Target: DUF2846 domain-containing protein from Cytophagales.

Target sequence: MKNKPIRKLFLIVIIFSLFSCERRKSLYIYISNESYDQKEVPINVFIDDSLYIEDTIHFSIVSNNFDSYVFKIDNGDHEVKVVTDNLIEIKEIDFPKENYLTILYRYKLLGQEGREFYKNLYGKDHGYDTVLNPKQILIGIEENQDHVMY

Starting binder: QNNDIFYRVDGFFLTEEEYDIYKKLLKEAKELGPEYVRKLKKLLKIVQELGVFEDLEVAFNKLKKQ

Predicted complex (target, then binder):
């Protein structure tokens, strides 16, 4: 084996490998529990019927990237299924073009602060629904993200 | 389209529908002056914290009359 030419080739291969790994797109999934009345929600995420995420998500109304998940998947069309309690939401994505998913869980009942807001806004005898937001899964899809972002 | 987009506004996630409402109100607030932009952003925080975004426009319209 040749010592010095092999070292230069090895360095070139390492550099190409690092660039290739950094240029390969990843699927990013951010999950937020925006439920005022369910402070912890169990969420499962399936990609093509395989379980990728099984977690309990704590309530927050402020976005952050601490709950982001990162995966390597094959290029092409994928079915993403999100399951919480009795809810199922399904989206199809074209990876790597569509490579960032935001999953929001929303649930809100009318509480004391909400009643005060409504009284100030609409008056004392305003009729109101006790469910402000029904339980729902919302899935947003963004394209061409290279890293986890807010 | 079947694919939704979320918008980040002052640290909150808004749906496209919510963002379209907010953009409209923000345009109106800018036409009225910087005081109303500040009032709208404060009101957005209140309605987001209470989970009553659907009432943002009604609340801002009342604020404009005050």
């Amino acid at each position: 084996m040749k010592n010095k030419p092999i070292r230069k080739l090895f360095l070139i291969v390492i550099i190409f490998s690092l660039f290739s790994c950094e240029r390969r797109k990843s699927l990013y999934i951010y999950i937020s529990n925006e439920s005022y009345d369910q402070k912890e929600v169990p969420i499962n995420v399936f990609i093509d019927d395989s379980l990728y995420i099984e977690d309990t998500i704590h309530f927050s109304i402020v976005s952050n990237n601490f709950d982001s998940y990162v995966f390597k998947i094959d290029n092409g069309d994928h079915e993403v299924k999100v399951v919480t309690d009795n809810l199922i939401e399904i989206k199809e994505i074209d990876f790597p073009k569509e490579n960032y998913l935001t999953i929001l869980y929303r649930y809100k009942l009318l509480g004391q602060e909400g009643r005060e807001f409504y009284k100030n806004l609409y008056g004392k005898d305003h009729g109101y629904d006790t469910v402000l937001n029904p339980k729902q899964i919302l899935i947003g899809i963004e394209e061409n993200q290279d890293h986890v972002m807010y | 389209q079947n694919n939704d987009i979320f918008y980040r506004v002052d640290g909150f996630f808004l749906t496209e529908e919510e963002y379209d409402i907010y953009k409209k109100l923000l345009k109106e607030a800018k036409e009225l002056g910087p005081e109303y932009v500040r009032k709208l952003k404060k009101l957005l925080k209140i309605v987001q914290e209470l989970g009553v975004f659907e009432d943002l426009e009604v609340a801002f319209n009342k604020l404009k009359k005050q």

The structures and outcomes below are computed with a structural model, so they are plausible predictions that no measurement has confirmed.

## Step 1: A59L + K62I

A59L + K62I is disfavored by the calculation, and the starting design stays. In the binder's third helix, A59 and K62 both rest against target L121, and K62 also hydrogen-bonds to its backbone. After the swaps, the model cannot place the binder with confidence. Leucine may crowd the site, and isoleucine lacks lysine's hydrogen-bonding amine, but the two effects cannot be separated.

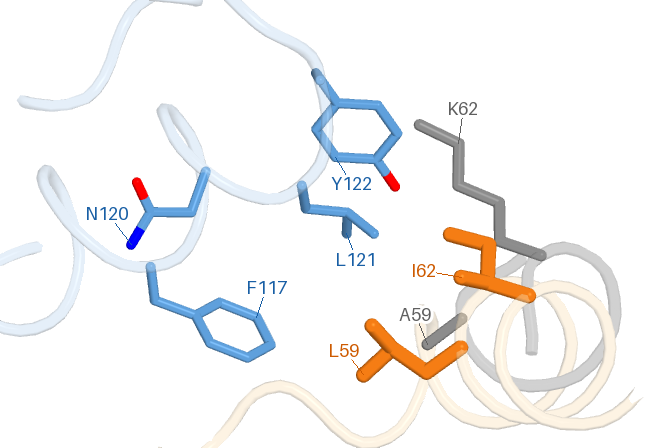
A59L + K62I near target F117, N120, L121 and Y122, with old side chains in gray, new ones in orange and target residues in blue. The close-ups each come from a single predicted structure, whose polar contacts are dashed; the text goes by what most predictions agree on, which may be fewer bonds.

## Step 2: V52A

With V52A the modelled interface improves, making this the best design so far. In the third helix, V52 lies against target F117 and Y118, whereas alanine only grazes F117 and L132. Binder E49 also loses its packing with target I61. These thinner contacts do not explain the gain.

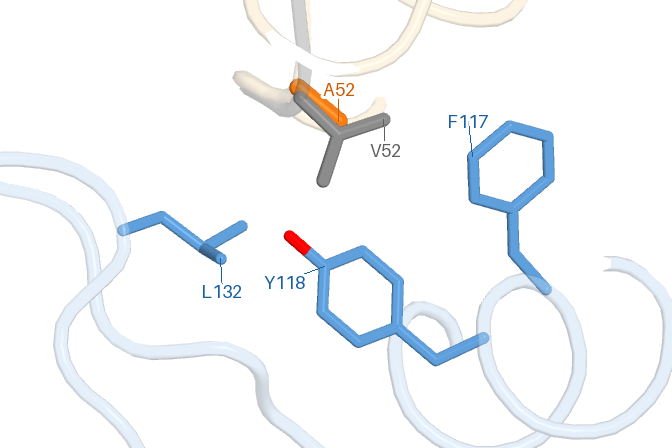
V52A beside target F117, Y118 and L132.

## Step 3: I46L + E49R

I46L + E49R outperforms in silico, and both swaps are carried forward. In the second helix, L46 meets target F117 as isoleucine did. E49 only brushes target Y36 and I61, while R49 forms a salt bridge with target E113. Binder A52 and D55 also settle against F117, and L50 against G114, although the contacts of binder F12 with I61 and Q48 with Y36 are lost. Pairing opposite charges is a plausible source of the gain, but neither swap is tested alone.

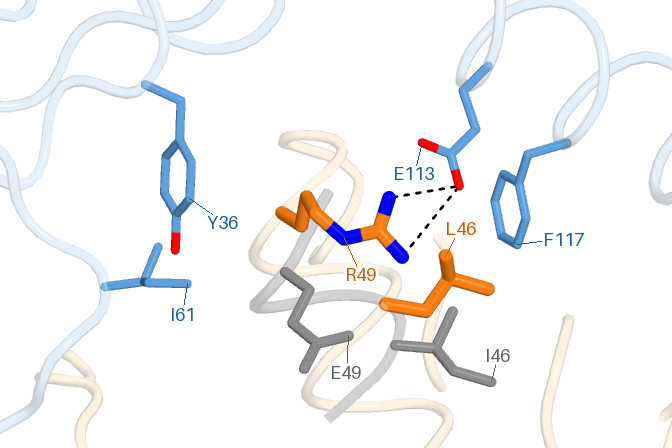
I46L + E49R with target Y36, I61, E113 and F117.

## Step 4: I5K

I5K brings a predicted gain and joins the best design so far. I5, in the binder's opening loop, has no steady contact with the target, while lysine lies along target E142. No salt bridge appears, but a positive charge probably suits this acidic neighbor better than a hydrocarbon does.

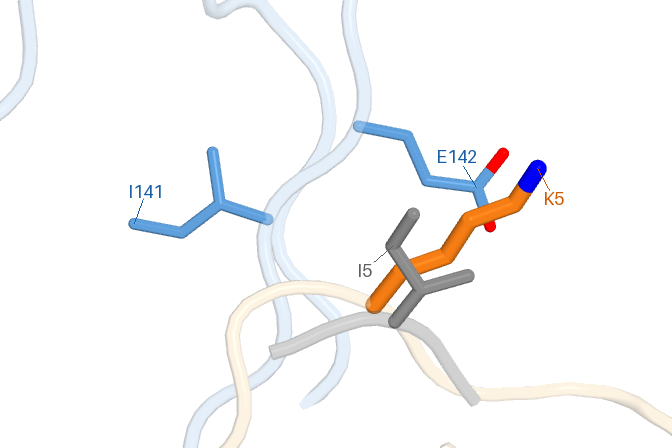
I5K near target I141 and E142.

## Step 5: D55E

D55E makes no clear difference to the calculation, so D55 stays. From the third helix, aspartate contacts target F117, Y118 and Y122 and hydrogen-bonds to both tyrosines. The longer glutamate also reaches L121 but gives up the bond to Y118. Binder A52 gains contact with Y118, while A59 and K62 lose their packing with L121. These changes appear to cancel.

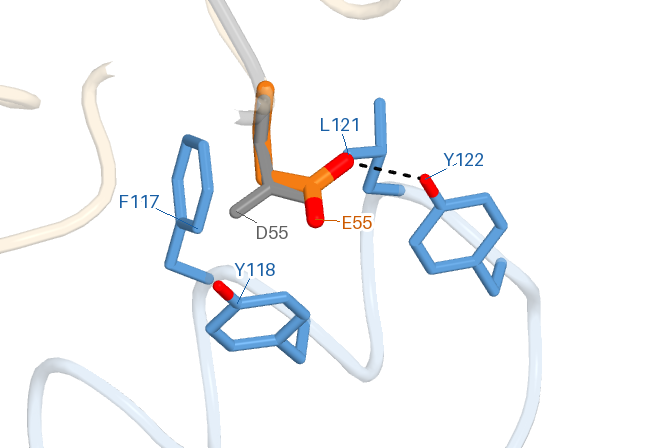
D55E among target F117, Y118, L121 and Y122.

## Step 6: K5E + L50I

The modelled interface deteriorates with K5E + L50I, and neither swap is kept. E5 still touches target E142, now placing acid beside acid. In the second helix, I50 retains leucine's contacts with target E113, G114 and F117, while binder F13 loses target Y30. Charge repulsion is a reasonable suspect, though isoleucine's branched shape could also contribute.

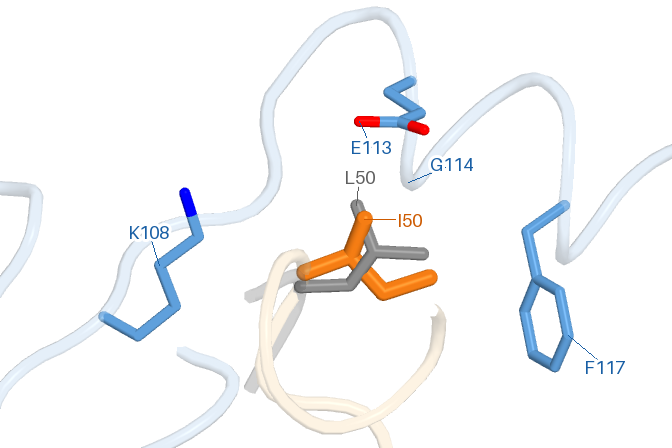
L50I with target K108, E113, G114 and F117.

## Step 7: D55F

D55F underperforms in silico and is dropped. The ring keeps aspartate's packing partners and adds target L110, L121 and L132, but it cannot hydrogen-bond to Y118 or Y122. Binder R49 also loses its salt bridge with target E113 and its contact with Y36. The broader hydrophobic contact apparently fails to repay the lost polar interactions.

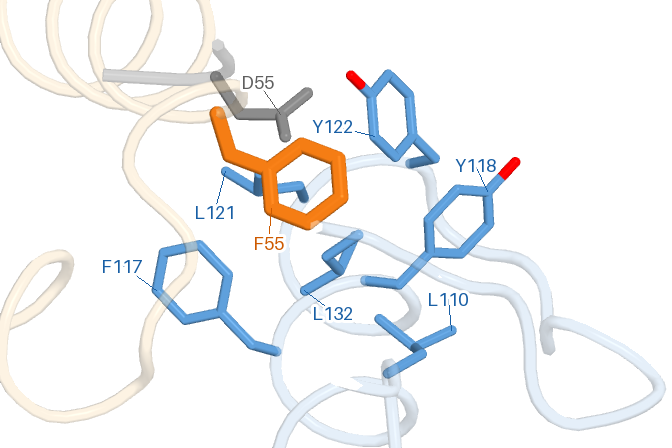
D55F among target L110, F117, Y118, L121, Y122 and L132.

## Step 8: F6L + D10E

The calculation favors F6L + D10E, which becomes the best design so far. In the opening loop, F6 covers the target strand residues T102, L104, L138, I139 and G140, and leucine retains only T102, L138 and G140. Binder position 10, also in a loop, has no steady target contact with either acid. Binder F13 gains a hydrogen bond involving the backbone with target E34. The smaller leucine may let the binder seat differently, but this step alone cannot assign the credit.

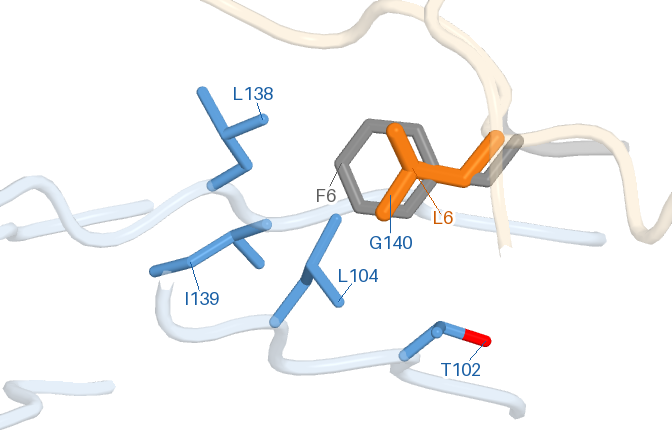
F6L against target T102, L104, L138, I139 and G140.

## Step 9: K5L

K5L gives a predicted loss, so lysine stays. By now binder K5 only skims target I141, while leucine sits against E142. Since lysine beats both isoleucine and leucine, its charge or polarity probably matters more than direct packing.

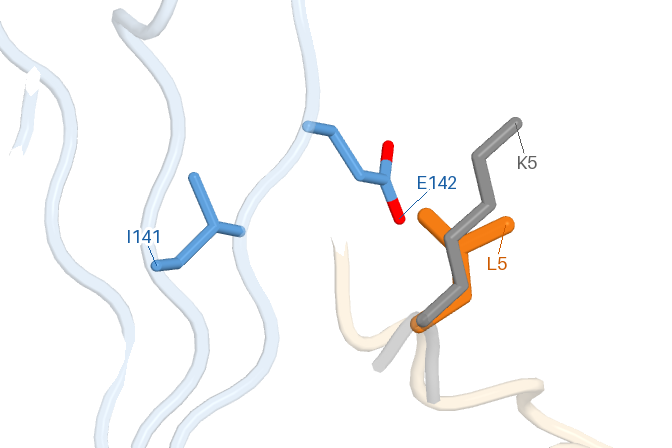
K5L near target I141 and E142.

## Step 10: D55E

D55E, now in the design carrying L6 and E10, leaves the prediction essentially unchanged and is not adopted. Glutamate again adds target L121, keeps the hydrogen bond to Y122 and loses the one to Y118. Binder A59 again slips off L121. Either acid seems acceptable here.

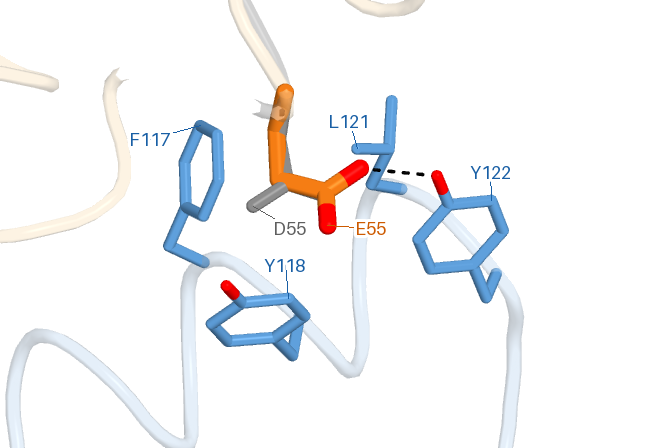
D55E beside target F117, Y118, L121 and Y122.

## Step 11: L6F + D55E

L6F + D55E is disfavored by the calculation and set aside. F6 regains target L104 and I139, and E55 repeats its earlier trade. The hydrogen bonds from binder F13 to target E34 and from binder R8 to the backbone of target Y150 both disappear. Because D55E alone is neutral in this design, the loss points to phenylalanine, whose bulk may shift the neighboring strands away from those bonds.

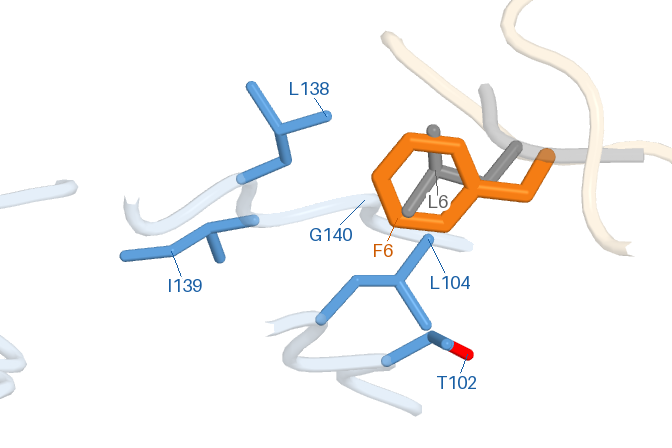
L6F against target T102, L104, L138, I139 and G140.

## Step 12: L46Q + D55S

A predicted loss follows L46Q + D55S, and both are discarded. Q46 still touches target F117, though a polar amide is likely a poorer partner for the ring. S55 keeps the hydrogen bonds to target Y118 and Y122 but loses aspartate's packing. Binder A52 also leaves F117, and F13 loses its bond to target E34. Preserving the tyrosine bonds is not enough here, and either swap could be responsible.

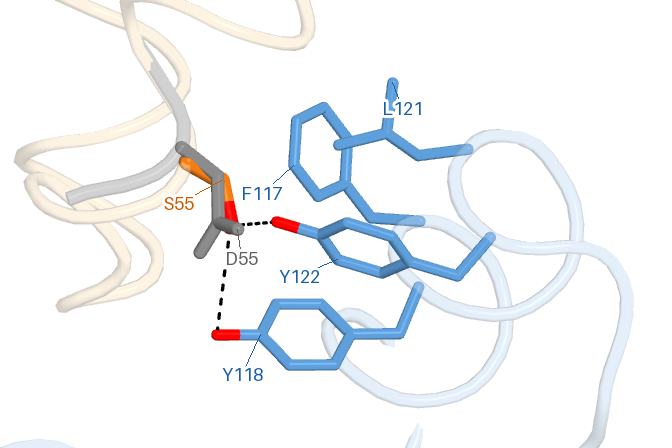
D55S with target F117, Y118, L121 and Y122.

## Step 13: A59V

With A59V the modelled interface deteriorates, so alanine remains. A59 fits against target F117 and L121, while valine reaches only L121. Binder K62 also loses its hydrogen bond to the backbone of target N120. Together with step 1, this suggests that a larger side chain holds the third helix off the target.

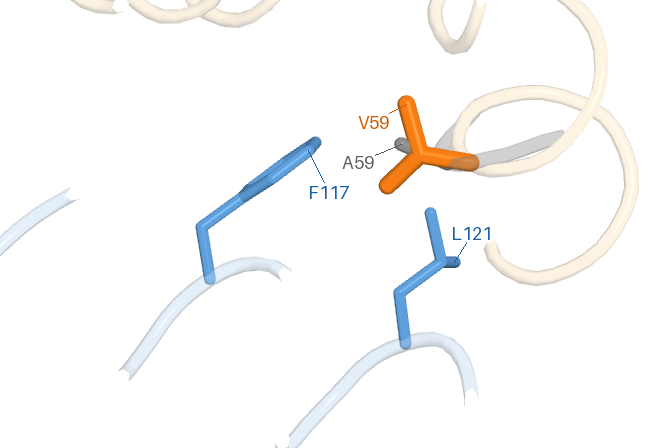
A59V beside target F117 and L121.

## Step 14: V58P

V58P comes out about even in silico, and valine is retained. V58, in the third helix, nestles against target L121 and Y122, which proline touches only lightly. Proline also tends to disturb helices, so the even result suggests that the prediction depends little on this side chain.

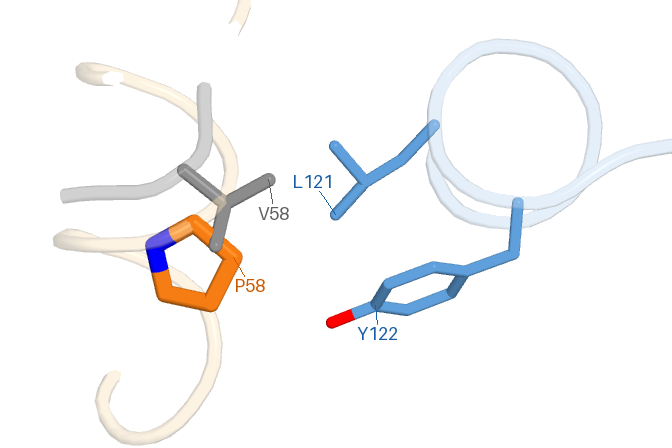
V58P near target L121 and Y122.

## Step 15: Q1N + F13L

The calculation is indifferent to Q1N + F13L, and neither is carried forward. At the binder's tip, a faint contact moves from target K91 to E98. In the second strand, L13 keeps phenylalanine's packing with target T102 and L104 and the backbone-mediated bonds with E34 and R106, but loses Y30 and M149. Binder F12 regains target I61, and R8 exchanges its bond to target Y150 for one to S63. An aromatic ring at 13 seems dispensable in this pairing.

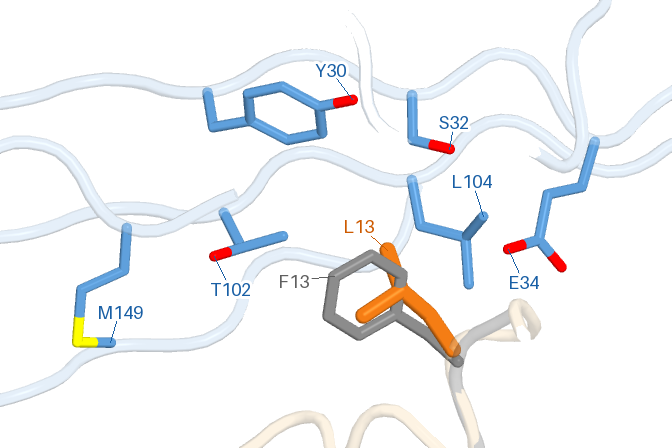
F13L among target Y30, S32, E34, T102, L104 and M149.

## Step 16: D4N + A52K

D4N + A52K yields neither a predicted gain nor a loss, leaving the best design so far unchanged. In the opening loop, N4 replaces aspartate's glancing contacts with a backbone-to-backbone hydrogen bond to target I141. K52 gives up alanine's contact with target F117 for a salt bridge with D129, contact with L132 and a backbone-mediated bond with Y118. Binder A59 loses F117, F13 loses Y30 and R8 loses its bond to Y150, perhaps offsetting the additions. Position 52 can evidently hold a long side chain.

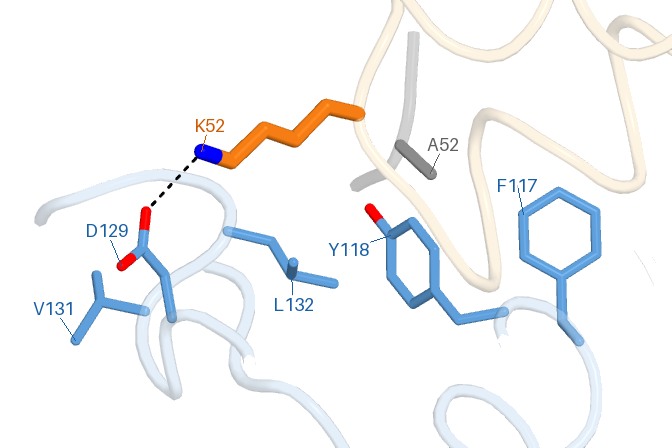
A52K with target F117, Y118, D129, V131 and L132.

## Step 17: F13I + L14Q

F13I + L14Q underperforms in silico and is not kept. I13 retains target Y30, T102 and L104 and the bonds with E34 and R106, trading M149 for S63. Its strand neighbor at 14 only brushes R106 as either residue. Farther off, binder R49, L50 and D55 lose their packing with target Y36, G114 and F117, respectively. The local contacts explain little, and a shift in the helices may be the cost of either swap.

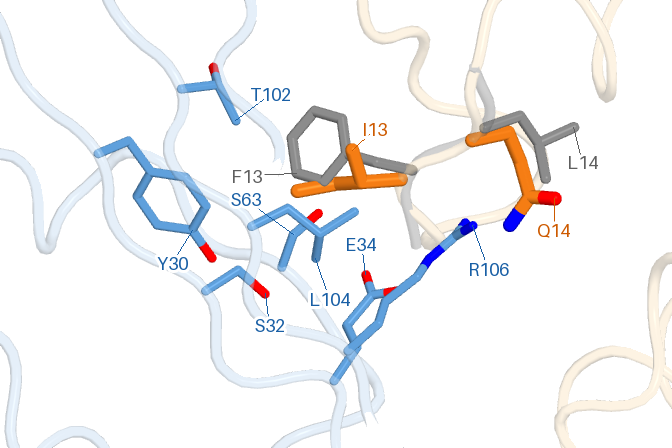
F13I + L14Q near target Y30, S32, E34, S63, T102, L104 and R106.

## The resulting design

The best design overall comes from step 8 and carries I5K + F6L + D10E + I46L + E49R + V52A. It far outperforms the start in silico, and its interface is modelled with confidence.

Final binder: QNNDKLYRVEGFFLTEEEYDIYKKLLKEAKELGPEYVRKLKKLLKLVQRLGAFEDLEVAFNKLKKQ

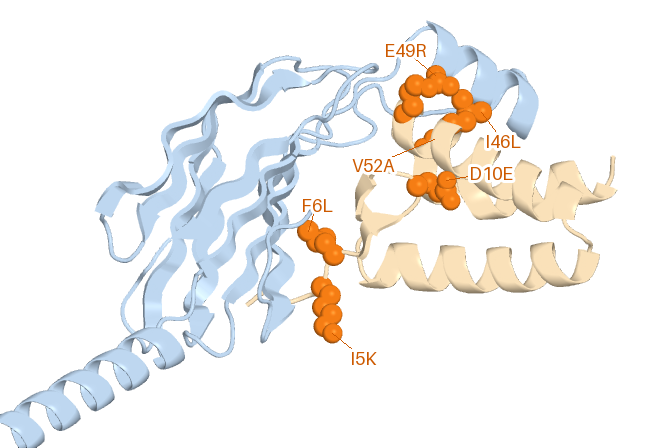
The whole final complex, with the target in pale blue, the binder in pale orange and side chains that differ from the start as orange spheres.

## What this target wants

The predictions favor a binder that covers two surfaces. On the target's strands around T102, L104 and L138, they favor hydrophobic side chains: leucine over phenylalanine at binder position 6, and phenylalanine or possibly leucine at 13. Polar contacts frame this patch, joining binder R8 to target Y150, E18 to R106, and Q48 and the F13 backbone to E34.

On the target's helix, F117 is the hub, surrounded by binder L46, V47, L50, A52, D55 and A59. The predictions favor an acid at 55 to meet Y118 and Y122, alanine at 59 to leave room for L121 and the K62 bond to N120, and alanine over valine at 52. Positive side chains appear to suit the acidic edges, with K5 near target E142 and, less certainly, R49 at E113.

The calculation disfavors enlarging position 59, a phenylalanine at 55 or 6, and a hydrophobic residue at 5. Added packing often brings no predicted gain when hydrogen bonds or salt bridges are lost along with it.